# A nanobody against a KH domain-containing protein

The target was a KH domain-containing protein from Bacillota, or possibly one domain of it. Its site spanned several strands and the neighbouring helices and loops, mixing hydrophobic and charged side chains. All structures and binding effects described here were computed, not measured.

Target: MVDYEKAVHGLIDPLVENPESIMIRELPGSTARDVTLLIVSEDKDTARLIGKRGSVANALREAIGIAGKADNSNIRIHLKFESFDESKKEAAE

Starting nanobody: QLQLVESGGGLVQAGGSMRLSCAASRNIDDFMFGWHRQAPGKQRELVAKILQDSVTNADSVKGRFTISRDNTKNTVYLQMNSLKVEDTAVYYCAALDVLTLENYWGQGTQVTVSS

In silico complex, binder last:
């Protein structure tokens, strides 16, 4: 079983200024096979993890999707990136 | 759908202590809370945040500030000790609904630390 929280940390910690302030919470997804990882970081770090037009977030989602296929668990991991800053509420769609 | 009201701010001498409160208008079980501050001429910055029992503090306040929550009172606290003039700012309570991903902010409370 892949430890997805640890895998996500491995991918995102080098990309941010304050990796120690990242909080990850696992939430149930829309089906029994879907799991959402809610990733909350500081405003500038959340913007960095999303990237222009969501490009960084999409790359991270692809990487985690590959790990999911290799895990044989048949679980789909969804990444959601958030922060508290109202000016950055419009995360990439 | 969530209103946050900060209280407890005011004037305090350097080295002193103060506790801020953030009263929520309803149950807070599914929210992550943060205290942010904005000093004059500076950008707003995170001070501390809490998700369930997990706490993170900004480096500038580590060892001096403690965030806590009391779900039975729908209230989040910031205990501030060993206050410095640099801690002078408007302090804002913020909440993130972990289910809907909506953010909510209070109007802020002024903290002034005099030398």
């Amino acid at each position: 079983m892949v430890d997805y929280e640890k895998a996500v940390h491995g991918l995102i910690d080098p990309l941010v200024e304050n990796p120690e302030s990242i909080m990850i919470r696992e939430l149930p997804g829309s089906t029994a096979r879907d799991v959402t990882l809610l990733i909350v970081s500081e405003d500038k770090d959340t913007a960095r993890l999303i990237g222009k037009r969501g490009s960084v977030a999409n790359a991270l989602r692809e990487a985690i999707g590959i790990a999911g296929k290799a895990d044989n668990s048949n679980i789909r991991i969804h990444l959601k990136f958030e922060s508290f800053d109202e000016s950055k509420k419009e995360a990439a769609e | 759908q969530l209103q946050l009201v900060e209280s407890g701010g005011g004037l305090v001498q350097a080295g002193g202590s103060m506790r801020l409160s953030c009263a929520a208008s309803r149950n807070i079980d599914d929210f992550m809370f943060g205290w942010h501050r904005q000093a004059p001429g500076k950008q707003r910055e995170l001070v501390a945040k809490i998700l369930q029992d997990s706490v993170t503090n900004a480096d500038s306040v580590k060892g001096r500030f403690t965030i806590s929550r009391d779900n039975t009172k729908n209230t989040v606290y910031l205990q501030m000790n060993s206050l410095k003039v640099e801690d002078t700012a408007v302090y804002y309570c913020a909440a993130l609904d972990v289910l809907t991903l909506e953010n909510y902010w209070g109007q802020g409370t002024q903290v002034t630390v005099s030398s």

Numbering ran sequentially along each chain, without an antibody scheme. At the start, the binder's framework and two of its binding loops, CDR1 and CDR3, gathered around target Phe84, while CDR2 lay against target Ser21, Met23 and Arg25. Each step altered the best design so far, the incumbent, and was compared with it.

## Around target Phe84 and Met23

The first step put valine in place of the binder's Met32 in CDR1 and methionine in place of Leu96 in CDR3, and the modelled interface improved. Both old residues had touched target Val40 and Phe84. Val32 kept only Phe84, whereas Met96 kept both and added target Glu82 and Ser83. Methionine's flexible chain may have fitted this surface better, though neither substitution was tested alone. Both were carried forward.

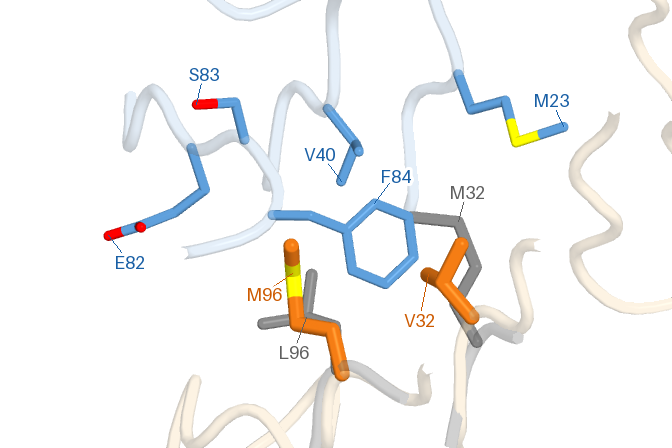
Methionine in place of Leu96 and valine in place of Met32 near target Val40, Glu82 and Phe84, with old side chains gray, new ones orange and target residues blue. Only one of the repeated predictions is pictured each time, with dashes for its possible hydrogen bonds; a bond that most other predictions lack is treated as absent in the text.

With isoleucine in place of Val55 and glutamine in place of Thr56, both in CDR2, the design ranked far worse. Val55 had only grazed target Met23, and Thr56 had rested on target Ser21. The variant could not be placed reliably on the target, so the cause remained unclear.

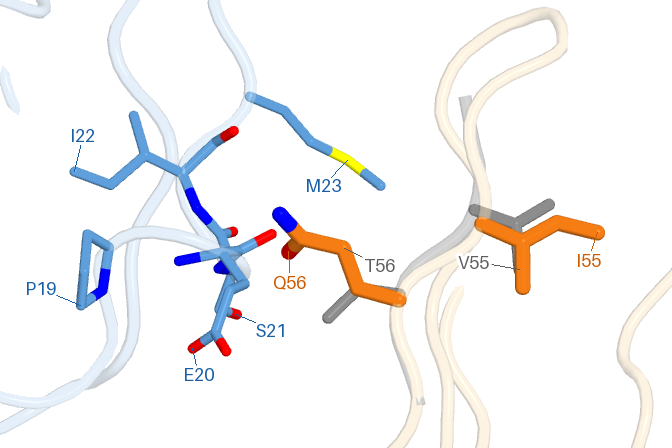
Isoleucine in place of Val55 and glutamine in place of Thr56, overlaid on the incumbent's pose near target Ser21 and Met23.

Phenylalanine in place of Gly34 in CDR1 was predicted to bind far worse. The glycine had sat at the edge of target Phe84, and no dependable arrangement emerged after the change. Glycine has no side chain, so a ring here probably crowded the space that Phe84 needed.

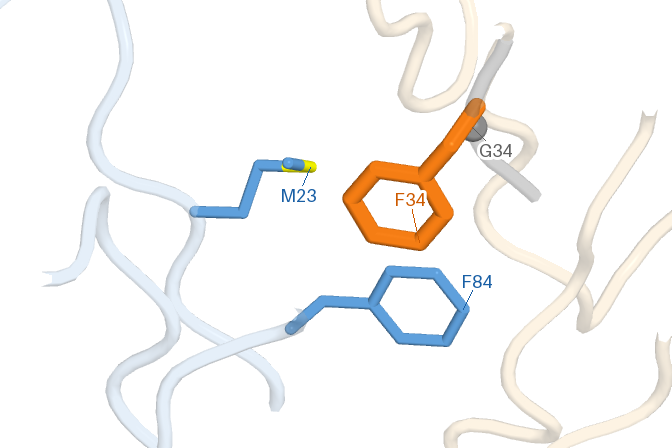
Phenylalanine in place of Gly34, near target Met23 and Phe84.

The next step, isoleucine in place of Leu51 in CDR2, made the modelled interface deteriorate sharply. Leucine had lain against target Met23, while the variant's position was uncertain. These side chains are equal in size, but isoleucine branches nearer the backbone, which suggested that shape mattered here.

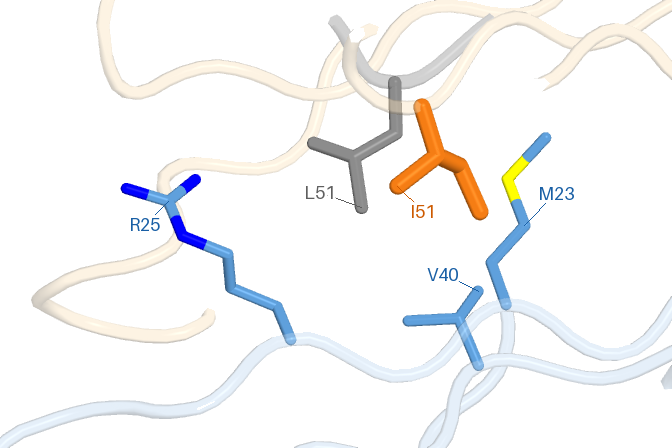
Isoleucine in place of Leu51, overlaid on the incumbent's pose near target Met23, Arg25 and Val40.

Arginine in place of Gly34, together with valine in place of Thr56, left the design much less likely to bind, by the model. The old residues had faced target Phe84 and Ser21 respectively, and the new ones had no trustworthy placement. Crowding at binder position 34 was again plausible, but the valine could have contributed.

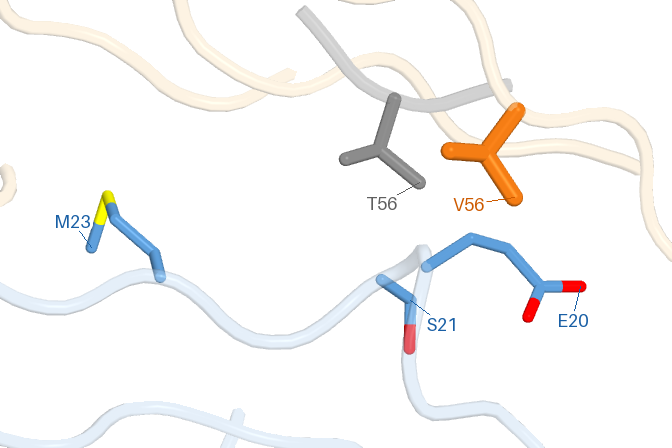
Valine in place of Thr56, near target Glu20, Ser21 and Met23.

## CDR3 along target Lys80 to Asp85

Phenylalanine in place of Leu101 in CDR3 ranked worse. The ring met the same target residues as leucine had: Leu38, Lys80 and Glu82. However, binder Met96 lost target Val40 and Glu82, and binder Ala94 lost target Phe84. The added bulk seemed to disturb nearby packing without finding new partners.

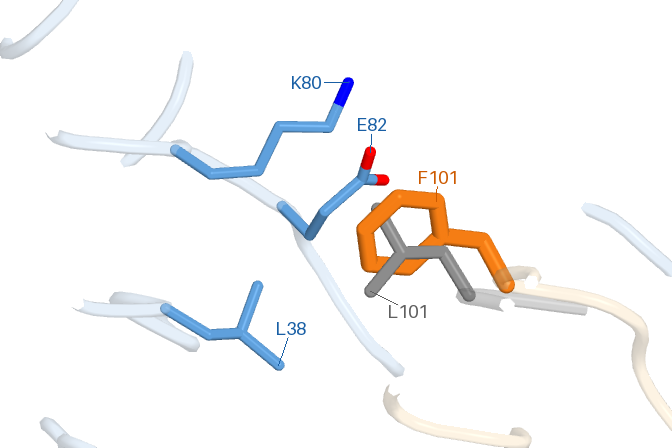
Phenylalanine in place of Leu101, near target Leu38, Lys80 and Glu82.

Serine in place of Thr56 and arginine in place of CDR3's Asn103 left predicted binding about the same, and the incumbent stayed. Ser56 still touched target Ser21. Arg103 remained against target Phe84 but exchanged a hydrogen bond to the target backbone at Asp85 for bonds at Ser83 and Phe84. Losses elsewhere, including binder Met96's contact with target Val40, may have offset any gain.

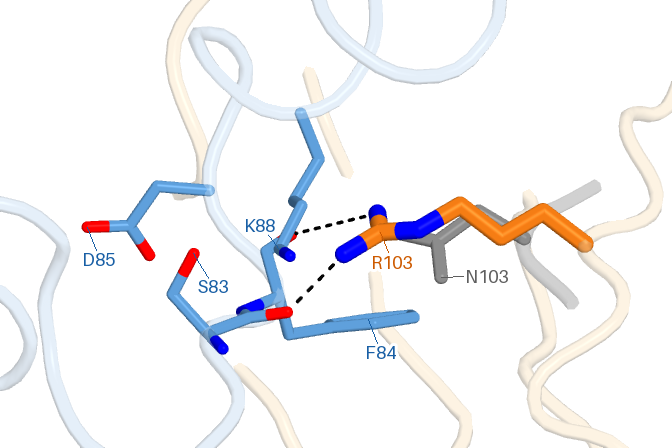
Arginine in place of Asn103, near target Ser83, Phe84 and Asp85.

## CDR2 and the surface around target Met23

Lysine in place of Ser54 and serine in place of Thr56, both in CDR2, were predicted to boost binding. Ser54 had scarcely reached target Met23, whereas the long, positive lysine formed a salt bridge with target Glu5. Ser56 preserved the contact with target Ser21. The bridge was a plausible explanation, although lysine was never tested alone. Both substitutions joined the incumbent.

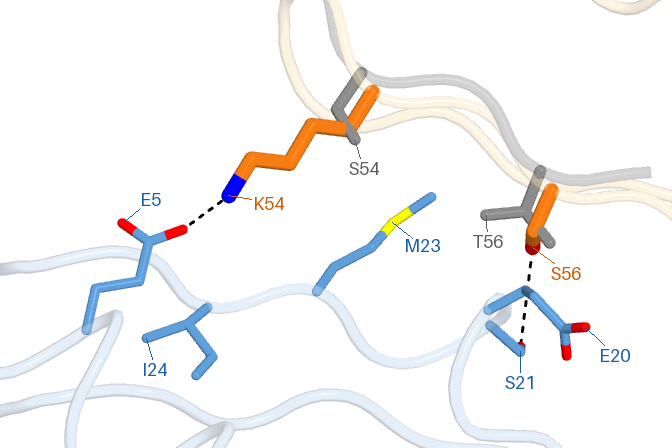
Lysine in place of Ser54 and serine in place of Thr56, near target Glu5, Ser21 and Met23.

With aspartate in place of Gln52 in CDR2, the modelled interface improved. Neutral glutamine had simply leaned on target Arg25, while the negative aspartate formed a salt bridge with it. Binder Asp29 also gained a backbone hydrogen bond to that arginine. Charge pairing apparently outweighed some lost packing on target Val40 and Glu86, and Asp52 was kept.

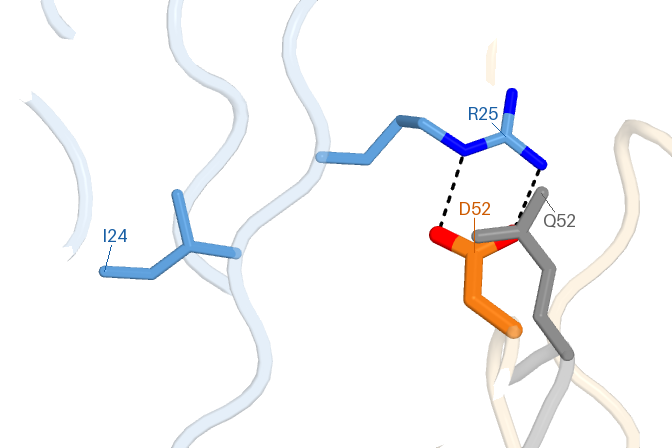
Aspartate in place of Gln52, near target Ile24 and Arg25.

Prolines in place of Leu51 and Ser56 ranked far worse. Leu51 had covered target Met23 and Arg25, and Ser56 had met target Ser21, but the variant yielded no convincing complex. Proline restricts the backbone and lacks an amide hydrogen, so either substitution might have distorted CDR2.

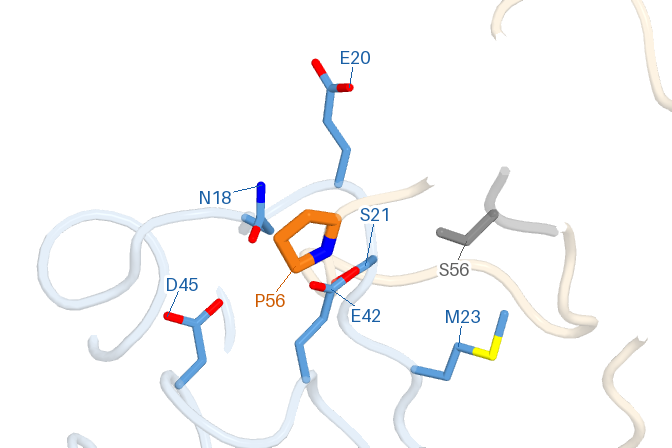
Proline in place of Ser56, overlaid on the incumbent's pose near target Glu20, Ser21 and Met23.

## From target Leu27 across to Phe84

A step combining methionine in place of CDR1's Phe33 with arginine in place of Asn103 ranked about level with the incumbent and was not adopted. Binder position 33 only brushed target Phe84 with either side chain. Arg103 again bonded to the target backbone at Ser83 and Phe84, while binder Lys54 slipped off target Met23. The new hydrogen bonds brought no evident net gain.

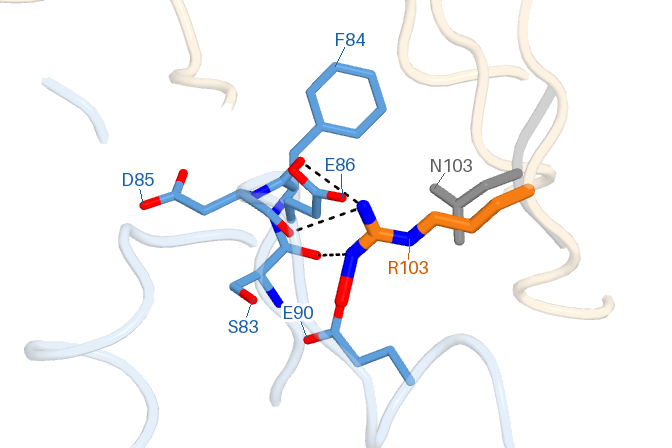
Arginine in place of Asn103, near target Ser83, Phe84, Asp85 and Glu86.

Tyrosine in place of Leu99 and threonine in place of Leu101, both in CDR3, made the design more likely to bind, by the model. Tyr99 lay on target Leu27, as leucine had. Thr101 retained target Lys80 and Glu82 but gave up Leu38. A small polar residue may have suited those charged neighbours, though the contacts alone did not explain the gain. The pair was carried forward.

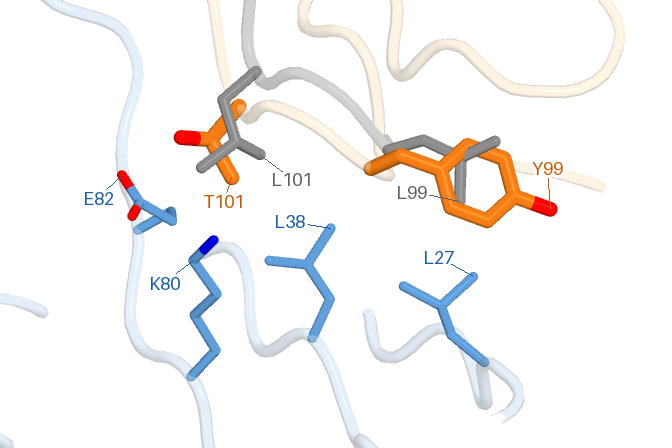
Tyrosine in place of Leu99 and threonine in place of Leu101, near target Leu27, Leu38, Lys80 and Glu82.

Tyrosine in place of Asn103 was predicted to diminish binding. It stayed against target Phe84 and bonded to the target backbone at Ser83 instead of Asp85. New contacts appeared elsewhere, but binder Lys49 lost its hydrogen bonds to target Ser21, and binder Ala94 lost target Phe84. Accommodating the ring may have cost more than it returned.

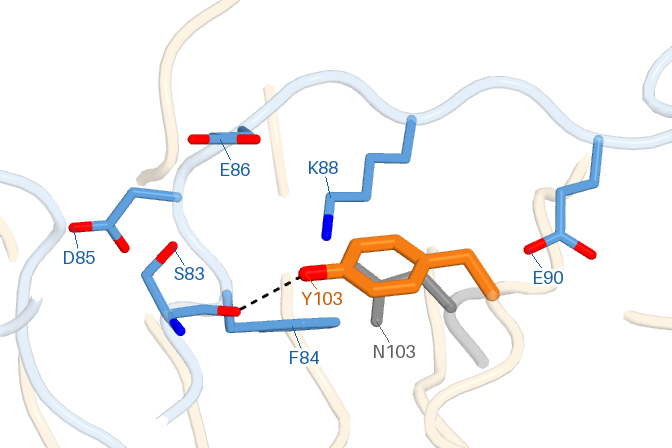
Tyrosine in place of Asn103, near target Ser83, Phe84 and Asp85.

With tyrosine in place of Val32 and tryptophan in place of Asn103, the ranking hardly moved, so the incumbent stood. Both positions still touched target Phe84. Tyr32 added a hydrogen bond to its backbone and reached target Met23, while Trp103 lay along target Asp85 and Glu86 without asparagine's hydrogen bond. The binder shifted, its Lys49 trading bonds with target Ser21 for a salt bridge with target Glu42. Gains and losses seemed to balance.

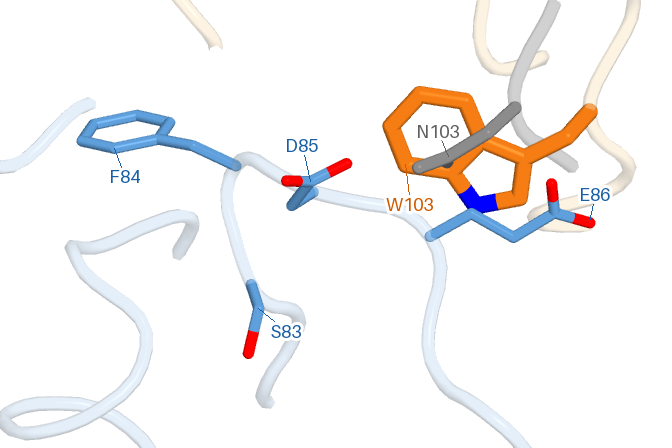
Tryptophan in place of Asn103, near target Phe84, Asp85 and Glu86.

When CDR3 received tyrosine in place of Ala94 and leucine in place of Met96, the modelled interface deteriorated. Tyr94 kept alanine's contact with target Phe84 and added a hydrogen bond to its backbone. Leu96 held target Val40 and Phe84 but fell short of Glu82 and Ser83. This agreed with the first step in suggesting that methionine's reach was useful, although the tyrosine might also have been costly.

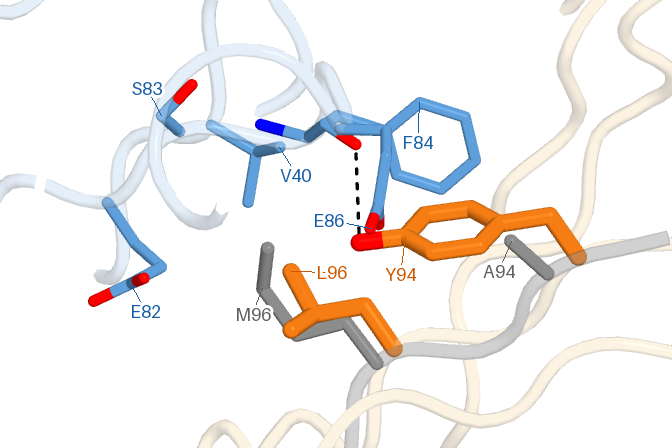
Tyrosine in place of Ala94 and leucine in place of Met96, near target Val40, Glu82, Ser83 and Phe84.

## Around target Arg25

Valine in place of Gly34 and lysine in place of Asp52 were predicted to bind far worse. Lys52 replaced the salt bridge to target Arg25 with a nearby like charge, which probably repelled it. Val34 made fuller contact with target Phe84 than glycine had, but binder Lys49 lost that ring and a hydrogen bond to target Ser21. Repulsion and crowding could both have contributed.

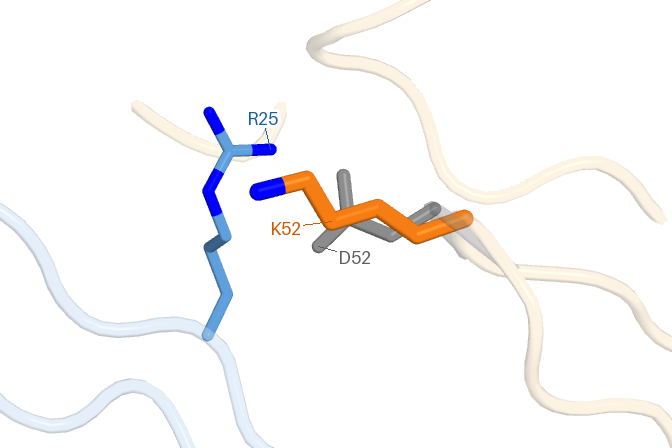
Lysine in place of Asp52, near target Arg25.

Tyrosine in place of Leu51, paired with leucine in place of CDR3's Val98, ranked far worse. Tyr51 kept target Arg25 but lost Met23, and Leu98 kept target Leu27 but lost Leu38. The binder moved, breaking the salt bridges from its Asp30 to target Arg25 and from its Lys62 to target Glu20. Either larger side chain may have pushed it out of register.

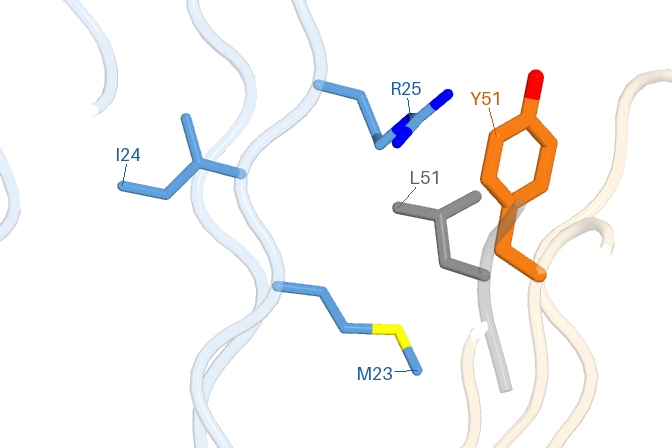
Tyrosine in place of Leu51, near target Met23, Ile24 and Arg25.

## The whole interface

The best design overall carried Val32, Asp52, Lys54, Ser56, Met96, Tyr99 and Thr101. It ranked far better than the starting nanobody, and its interface was predicted with confidence.

Final nanobody: QLQLVESGGGLVQAGGSMRLSCAASRNIDDFVFGWHRQAPGKQRELVAKILDDKVSNADSVKGRFTISRDNTKNTVYLQMNSLKVEDTAVYYCAAMDVYTTENYWGQGTQVTVSS

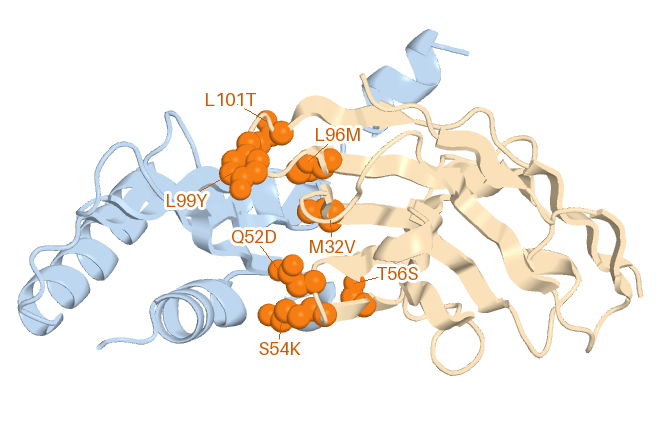
The final complex, with the target pale blue, the binder pale orange and side chains that differ from the start as orange spheres.

The predictions favored a binder that enclosed target Phe84 using Val32, His36, Lys49, Ala94, Met96 and Asn103, with the flexible methionine extending to target Val40, Glu82 and Ser83. Beside this core, they favored hydrophobic cover from binder Leu51 on target Met23 and from binder Val98 and Tyr99 on target Leu27, with a small polar Thr101 facing target Lys80 and Glu82.

Around the edges, they favored complementary charges, most clearly binder Asp52 against target Arg25. Binder Asp30 paired with the same arginine, and binder Lys54 and Lys62 met target Glu5 and Glu20. Target Ser21 took hydrogen bonds from binder Lys49 and accepted serine or threonine at binder position 56.

The clearest things to avoid in the binder, by these predictions, were bulk at Gly34, a change of shape at Leu51, phenylalanine at 101 and tyrosine at 103. Positive charge at 52 and prolines in CDR2 also looked unfavorable, though they appeared only in paired substitutions. Overall, the predictions favored matching this target's charges while leaving room for its Phe84.